Side-chain replacements in a minibinder for CheW

The target is CheW from Oscillatoriales, a chemotaxis protein of the family that couples receptors to the kinase CheA. Its site consists mainly of strands, with neighbouring loop and helix residues, and mixes hydrophobic side chains with charged ones.

Target sequence: MLMLLFYVGKERYCVGAERVVEIIPMVALRKVAQAPEWVAGLFNYRGAIVPAIDLCCLLQSRPCVSALSTRMIVVNYWDEVGGSEQLFALIAERVTETLSREAMADMSMAMSLDNPPYLGEIVTDVQGMIQILRVEELGRIYRGKYLLPKGE

Starting binder, 89 residues: DKELLKAIEETLIEQIENADLKNERQTYLIRAQGRAVLKVLKEKEDKTEFQKELISKIEEYLSKFDEEDFENEGSYKEYYEYYKKLYNQ

In silico complex, binder last:
Amino acid sequence: MLMLLFYVGKERYCVGAERVVEIIPMVALRKVAQAPEWVAGLFNYRGAIVPAIDLCCLLQSRPCVSALSTRMIVVNYWDEVGGSEQLFALIAERVTETLSREAMADMSMAMSLDNPPYLGEIVTDVQGMIQILRVEELGRIYRGKYLLPKGE
Amino acid sequence: DKELLKAIEETLIEQIENADLKNERQTYLIRAQGRAVLKVLKEKEDKTEFQKELISKIEEYLSKFDEEDFENEGSYKEYYEYYKKLYNQ
Repeated sequence: MLMLLFYVGKERYCVGAERVVEIIPMVALRKVAQAPEWVAGLFNYRGAIVPAIDLCCLLQSRPCVSALSTRMIVVNYWDEVGGSEQLFALIAERVTETLSREAMADMSMAMSLDNPPYLGEIVTDVQGMIQILRVEELGRIYRGKYLLPKGE
Repeated sequence: DKELLKAIEETLIEQIENADLKNERQTYLIRAQGRAVLKVLKEKEDKTEFQKELISKIEEYLSKFDEEDFENEGSYKEYYEYYKKLYNQ
């Protein structure tokens, strides 16, 4: 199973490569009123309106730096509630490589943490720790916080 | 950036290998990306062995569809210009 690696600051993260639709440069985003800080905005992705999540805001409480290396990772997930495939983008500060999941070692957590559902396992390679992100849970958090119909 | 291009190429192969042929949006995006990358790669004089494999995978995937004139779709042109820039930088 192939994983796409990327950076937020000095920390390494990854997502399943099968979820990755396209890696694109930053584009202009339309701000969303009253959205959380980690919702960077909306953009037109090849005919579809797609939200962008700023992973630096979400994970490190700061916006991603405005640099040429900053990328948008367009991902998909199956939304079981709506019965449809959804697209969104992850803004990350550096996209570097893919690695086999089977070549990474799982780490046991010494203590129980109340992690957000989008944080998966922590794995290691020769360079250190890598945090797996759960794309489906990121999509659910966006949908749950912003797009859920109230009392309908 | 050679690492970024390799990651793009590997994720495209992953999409092709895991595609549901009945998923119209997924197949549209893979085909548009694939045709654009294919055109840019075929214009290169020097290709890595991985890029030769990628060409083969894209051609096999595209052969499953009977679409005749994909190049006139708006999103195809955007994909081609994007990848052409990446490969020439």

All structures and binding changes described here are computed predictions, not observations. Each design is compared with the parent, the best design so far, which is initially the starting binder. Residues belong to the binder unless marked as target or CheW.

1. What follows from Glu3Thr in helix 1 with Glu78Trp and Tyr79Glu in helix 5? Prediction: The design ranks far worse, with no reliable binding pose. In the parent, Glu3 forms a salt bridge with target Arg94, while Tyr79 lies against target Glu22 and hydrogen-bonds to target Arg46. Glu78 has no steady partner. Placing an acid beside target Glu22 may be unfavourable, but no replacement is isolated.

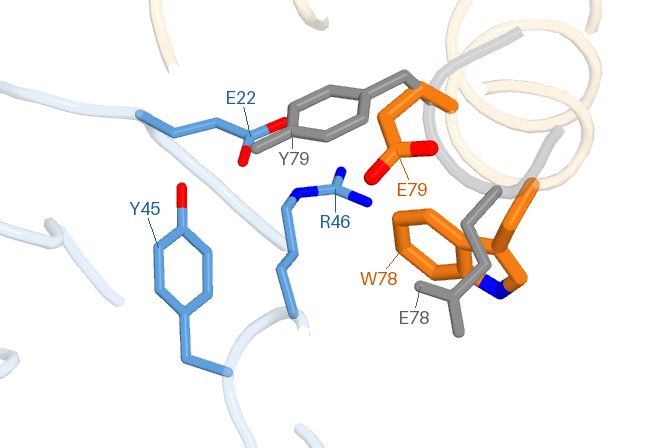
Tyr79Glu and Glu78Trp on the parent's pose, with old side chains gray, new ones orange, and target Glu22, Tyr45 and Arg46 blue. The close-ups each come from a single predicted structure, whose polar contacts are dashed; some don't hold up in repeat predictions, and the text doesn't count them.

2. How do Ile8Leu, Gln33Glu and Tyr82Lys fare together? Prediction: The modelled interface deteriorates severely, leaving the binder's placement uncertain. The parent's Ile8 touches target Ile23, and Gln33 touches target Glu22, which a glutamate could repel. Tyr82 covers target Ile24 and Pro25 and hydrogen-bonds to the backbone of target Ile23.

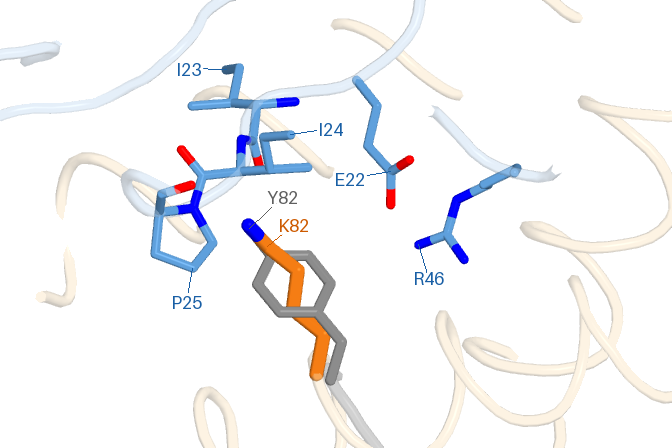
Tyr82Lys on the parent's pose, beside target Ile23, Ile24 and Pro25.

3. What does Tyr82Ile do alone? Prediction: It scores far below the parent and yields no dependable pose. Isoleucine is hydrophobic but short and branched, so this helix 5 position probably needs tyrosine's reach or flat ring to cover target Ile24 and Pro25.

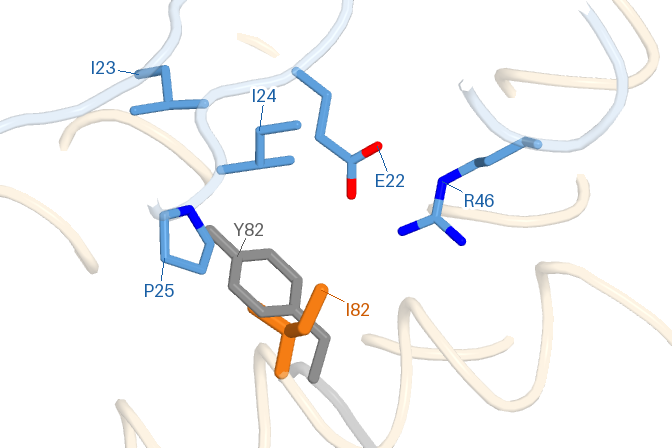
Tyr82Ile on the parent's pose, near target Ile23, Ile24 and Pro25.

4. What about Gln33Leu in helix 2? Prediction: It is expected to be highly damaging, and no convincing complex emerges. Glutamine's polar amide plausibly suits the neighbouring target Glu22 better than leucine's hydrocarbon does.

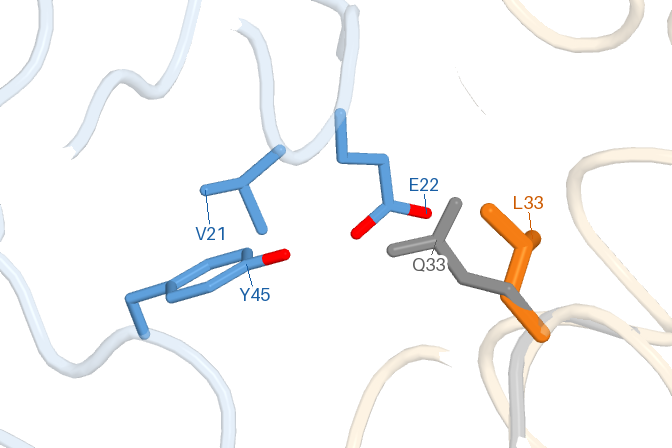
Gln33Leu on the parent's pose, with target Val21, Glu22 and Tyr45.

5. What comes of Glu3Trp, Glu14Arg and Leu29Gln? Prediction: The design ranks far worse and cannot be placed reliably. Arginine removes an acid near target Glu18. However, tryptophan cannot reproduce Glu3's salt bridge, and glutamine brings polarity where Leu29 rests on target Val21 and Tyr45. Their separate effects are unknown.

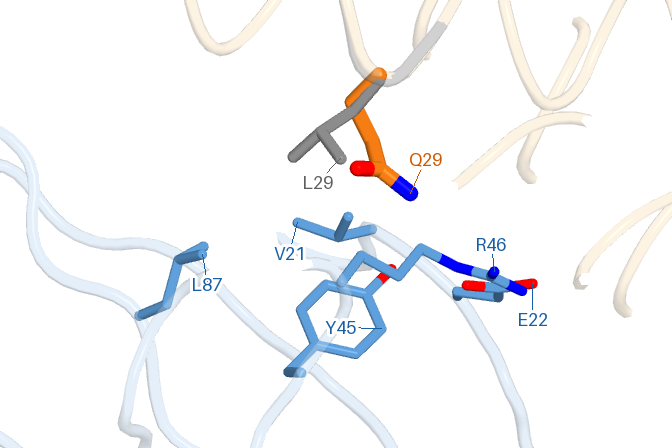
Leu29Gln on the parent's pose, among target Val21, Tyr45 and Leu87.

6. How does Lys77Glu in helix 5 fare? Prediction: The modelled interface improves greatly, and this design becomes the parent. Neither side chain contacts CheW steadily, so the effect seems indirect, perhaps electrostatic. Neighbouring Glu78 now touches target Arg46 and forms a backbone hydrogen bond to it, while Arg25 bonds to the backbone of target Glu85. Tyr82 loses its bond to target Ile23.

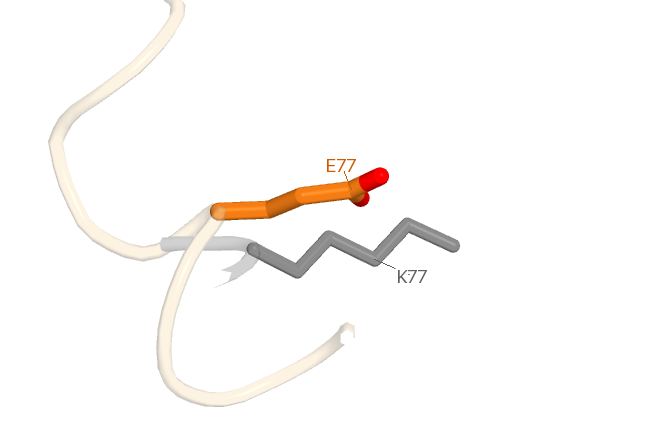
Lys77Glu, with no target residue near enough to draw.

7. What happens with Asn23His, Gln26Lys and Tyr82Lys? Prediction: The design scores far below the parent, without a trustworthy pose. The parent's loop residue Asn23 hydrogen-bonds to target Glu85, while Gln26 has no steady partner. Tyr82 covers target Ile24 and Pro25 and here bonds to target Arg71, so losing it probably contributes.

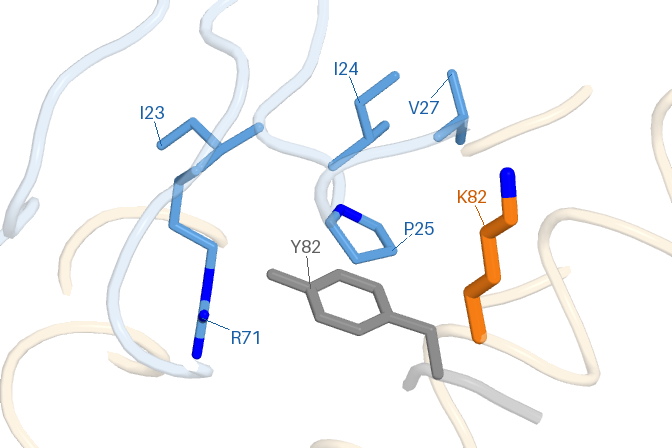
Tyr82Lys on the parent's pose, near target Ile24, Pro25 and Arg71.

8. What is the effect of Thr11Val in helix 1? Prediction: It ranks worse. Both side chains touch target Val20, so the local contact does not explain the result. Elsewhere, Gln33 and Tyr82 gain hydrogen bonds to CheW's backbone, but Glu78 leaves target Arg46 and Tyr79 leaves target Pro25.

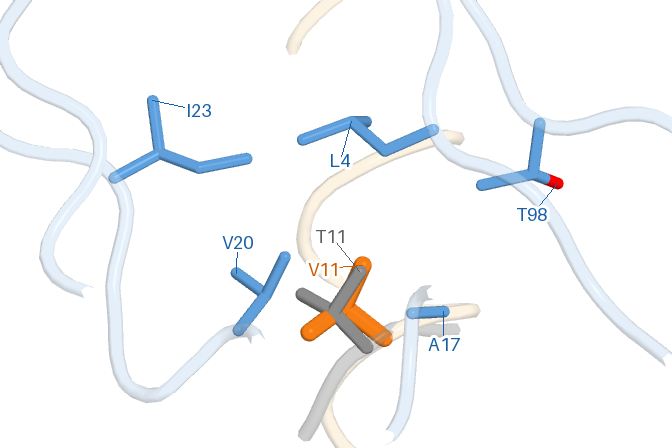
Thr11Val beside target Leu4, Val20 and Thr98.

9. How do Gln15Glu, Asn23Asp and Arg25Asp compare with the parent? Prediction: The modelled interface deteriorates sharply, and no clear pose remains. In the parent, Gln15 hydrogen-bonds to the backbone of target Glu18 and Val20, while Asn23 and Arg25 bond to target Glu85. Swapping these donors for acids likely removes bonds and adds repulsion.

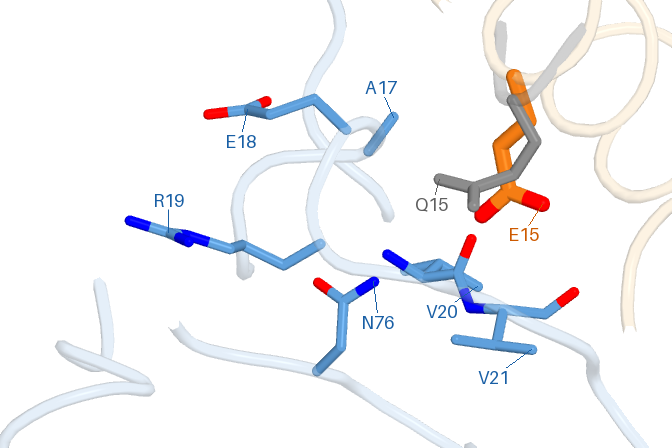
Gln15Glu on the parent's pose, with target Glu18, Val20 and Val21.

10. What do Glu3Asn, Ala7Asn and Thr11Trp do along helix 1? Prediction: Together they rank far worse, with the placement unresolved. The original residues touch target Thr96, Glu97 and Val20, respectively. Larger side chains at positions 7 and 11 may crowd this face of the helix.

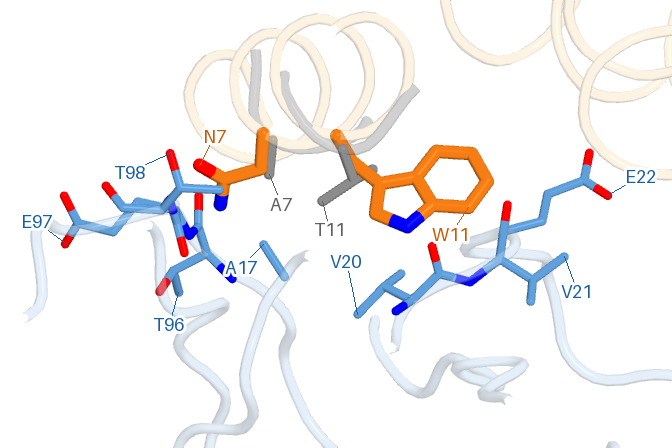
Thr11Trp and Ala7Asn on the parent's pose, near target Val20, Glu97 and Thr98.

11. What results from Thr11Ile, Glu14Gln and Glu73Asp? Prediction: The design scores above the parent and succeeds it, keeping Lys77Glu. Ile11 retains target Val20 and also reaches target Leu4 and Thr98. Position 14 sheds its charge and moves from target Ala17 and Glu18 to target Leu2. Loop residue 73, previously without a steady partner, just grazes target Arg46. Fuller packing and less repulsion may both help, but neither is isolated.

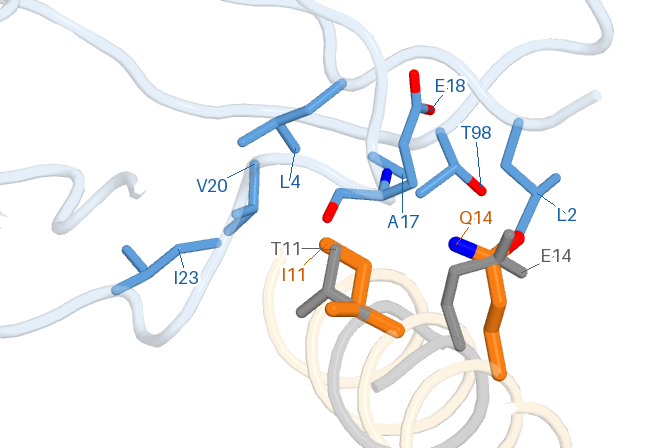
Thr11Ile and Glu14Gln among target Leu2, Leu4, Glu18, Val20 and Thr98.

12. How do Arg25Gln, Gln33Glu and Tyr79Gly fare? Prediction: The modelled interface deteriorates. Position 25 still touches target Leu87 but loses its bond to target Glu85. Position 33 gives up a hydrogen bond to the backbone of target Val21 and brings like charge near target Glu22. Glycine loses Tyr79's packing against target Glu22, Tyr45 and Arg46.

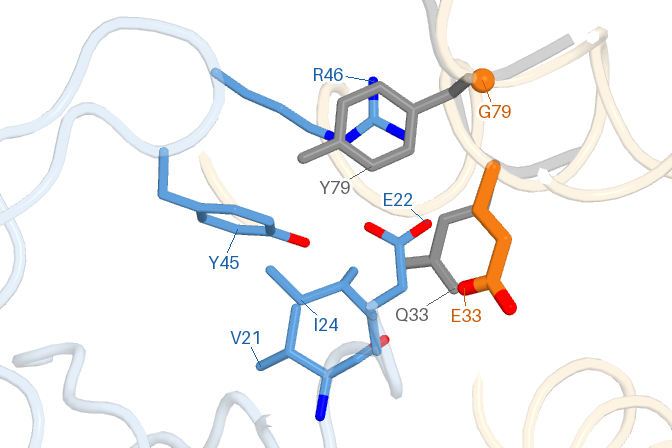
Gln33Glu and Tyr79Gly with target Val21, Glu22, Tyr45 and Arg46.

13. What about Glu3His, Glu10Lys and Tyr82Leu? Prediction: The combination is expected to be very damaging. His3 removes a like-charge pairing with target Glu97 but makes little contact, and Lys10 loses Glu10's hydrogen bond to target Thr98. Leu82 keeps target Pro25 but neither covers target Ile24 nor bonds to target Ile23, as the parent's tyrosine does.

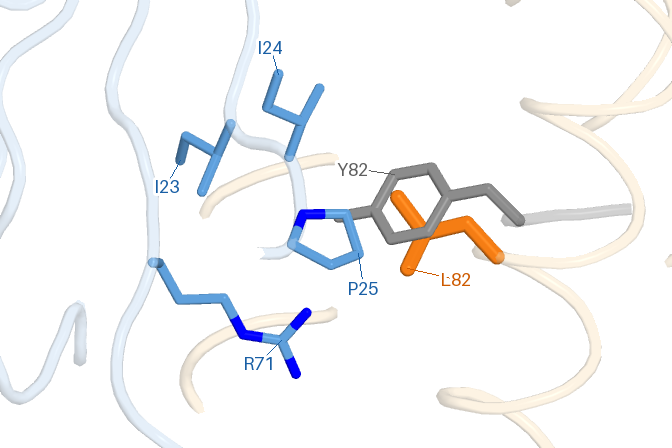
Tyr82Leu beside target Ile23, Ile24 and Pro25.

14. What follows from Ala7Pro, Tyr28Gln and Leu29Ile? Prediction: The design scores far below the parent. Pro7 still touches target Glu97, though proline may distort helix 1. In helix 2, position 28 loses a faint contact with target Arg46, and position 29 keeps target Val21 but loses target Tyr45, suggesting that leucine's shape matters.

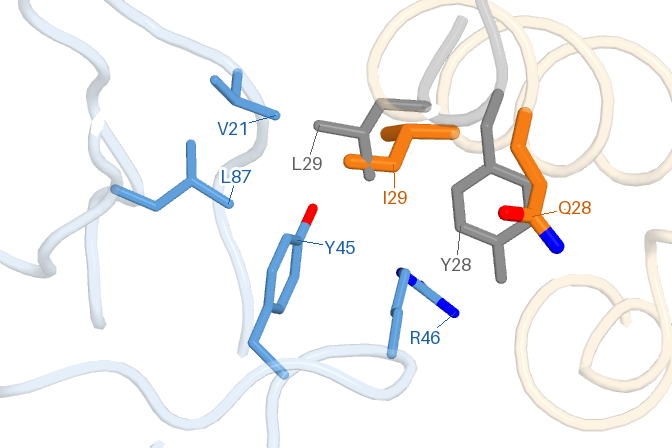
Leu29Ile and Tyr28Gln near target Val21, Tyr45 and Arg46.

15. What do Ala32Arg, Tyr79Trp and Leu86Met do together? Prediction: They rank far worse. Arg32 loses alanine's contact with target Arg46, possibly through repulsion. Trp79 keeps that arginine as a partner but loses target Glu22 and Tyr45 despite its larger ring system. Met86, like leucine, only brushes target Arg71.

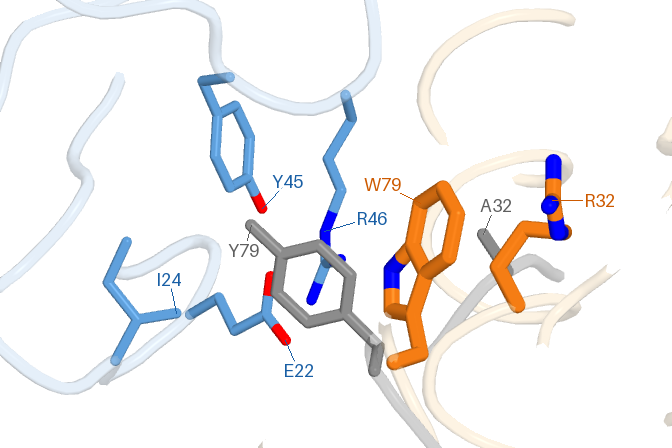
Tyr79Trp and Ala32Arg with target Glu22, Tyr45 and Arg46.

16. How does Gln33Tyr fare alone? Prediction: It scores below the parent. Tyrosine lies against target Val21 and Glu22 but lacks glutamine's hydrogen bond to the target backbone. Ser75 also loses target Arg46, and Tyr79 loses target Glu22, suggesting that the ring disturbs helix 5.

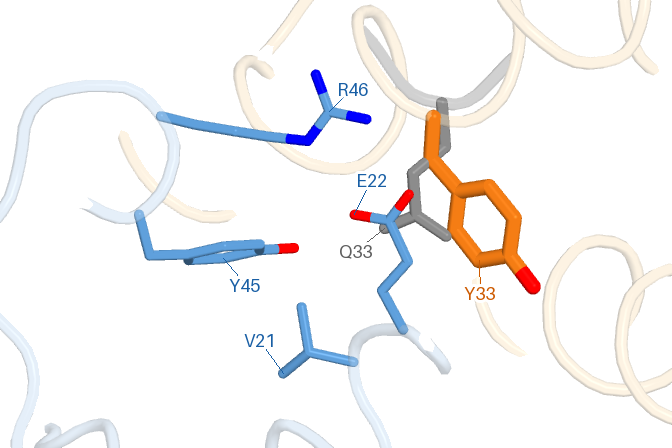
Gln33Tyr beside target Val21, Glu22 and Arg46.

17. What comes of Ile8Leu, Ala32Lys and Tyr82Ile? Prediction: The modelled interface deteriorates greatly, with no credible pose. The parent's Ile8 scarcely reaches target Ile23. Lysine adds positive charge where Ala32 meets target Arg46, and Tyr82Ile, already predicted to be damaging alone, removes the ring covering target Ile24 and Pro25.

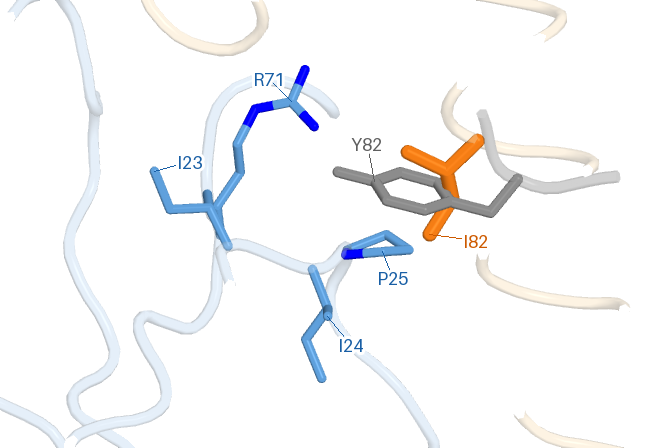
Tyr82Ile on the parent's pose, with target Ile23, Ile24, Pro25 and Arg71.

The best overall is design 11, which carries Thr11Ile, Glu14Gln, Glu73Asp and Lys77Glu. It ranks far better than the starting binder, and its interface is confidently predicted.

Final binder: DKELLKAIEEILIQQIENADLKNERQTYLIRAQGRAVLKVLKEKEDKTEFQKELISKIEEYLSKFDEEDFENDGSYEEYYEYYKKLYNQ

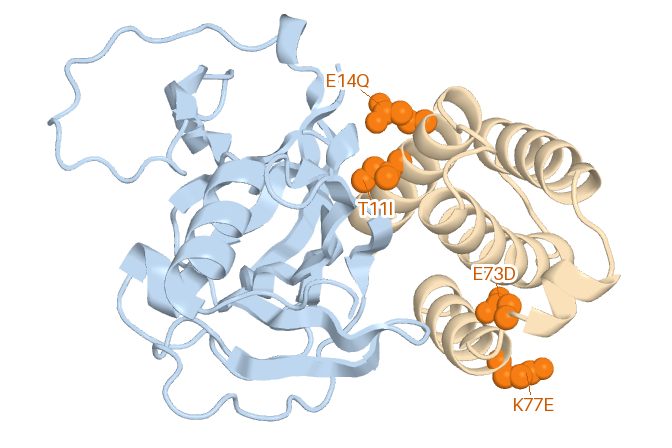
The final complex, with CheW pale blue, the binder pale orange and the replaced side chains as orange spheres.

In helix 1, the predictions favor Leu4 against target Ile23, Arg71 and Val95, a small Ala7, and hydrogen bonds from Glu10 and Gln15. They favor Ile11 on the patch around target Val20, at least alongside Gln14 and Asp73, whereas valine alone ranks worse than threonine. In and before helix 2, they favor the donors Asn23 and Arg25 at target Glu85, leucine at 29 across target Val21 and Tyr45, alanine at 32, and glutamine at 33 bonding to the target backbone. In helix 5, they favor Tyr79 and Tyr82 for packing and glutamate at the non-contacting position 77. Ser75 and Tyr83 bond to target Arg46 and Glu22, respectively, though they, like Leu4, are never varied.

The predictions most directly disfavor isoleucine at 82 and leucine or tyrosine at 33. Less certainly, the combined replacements argue against new acids facing target Glu22 or Glu85, positive charge facing target Arg46, tryptophan at 11 or 79, and proline within helix 1.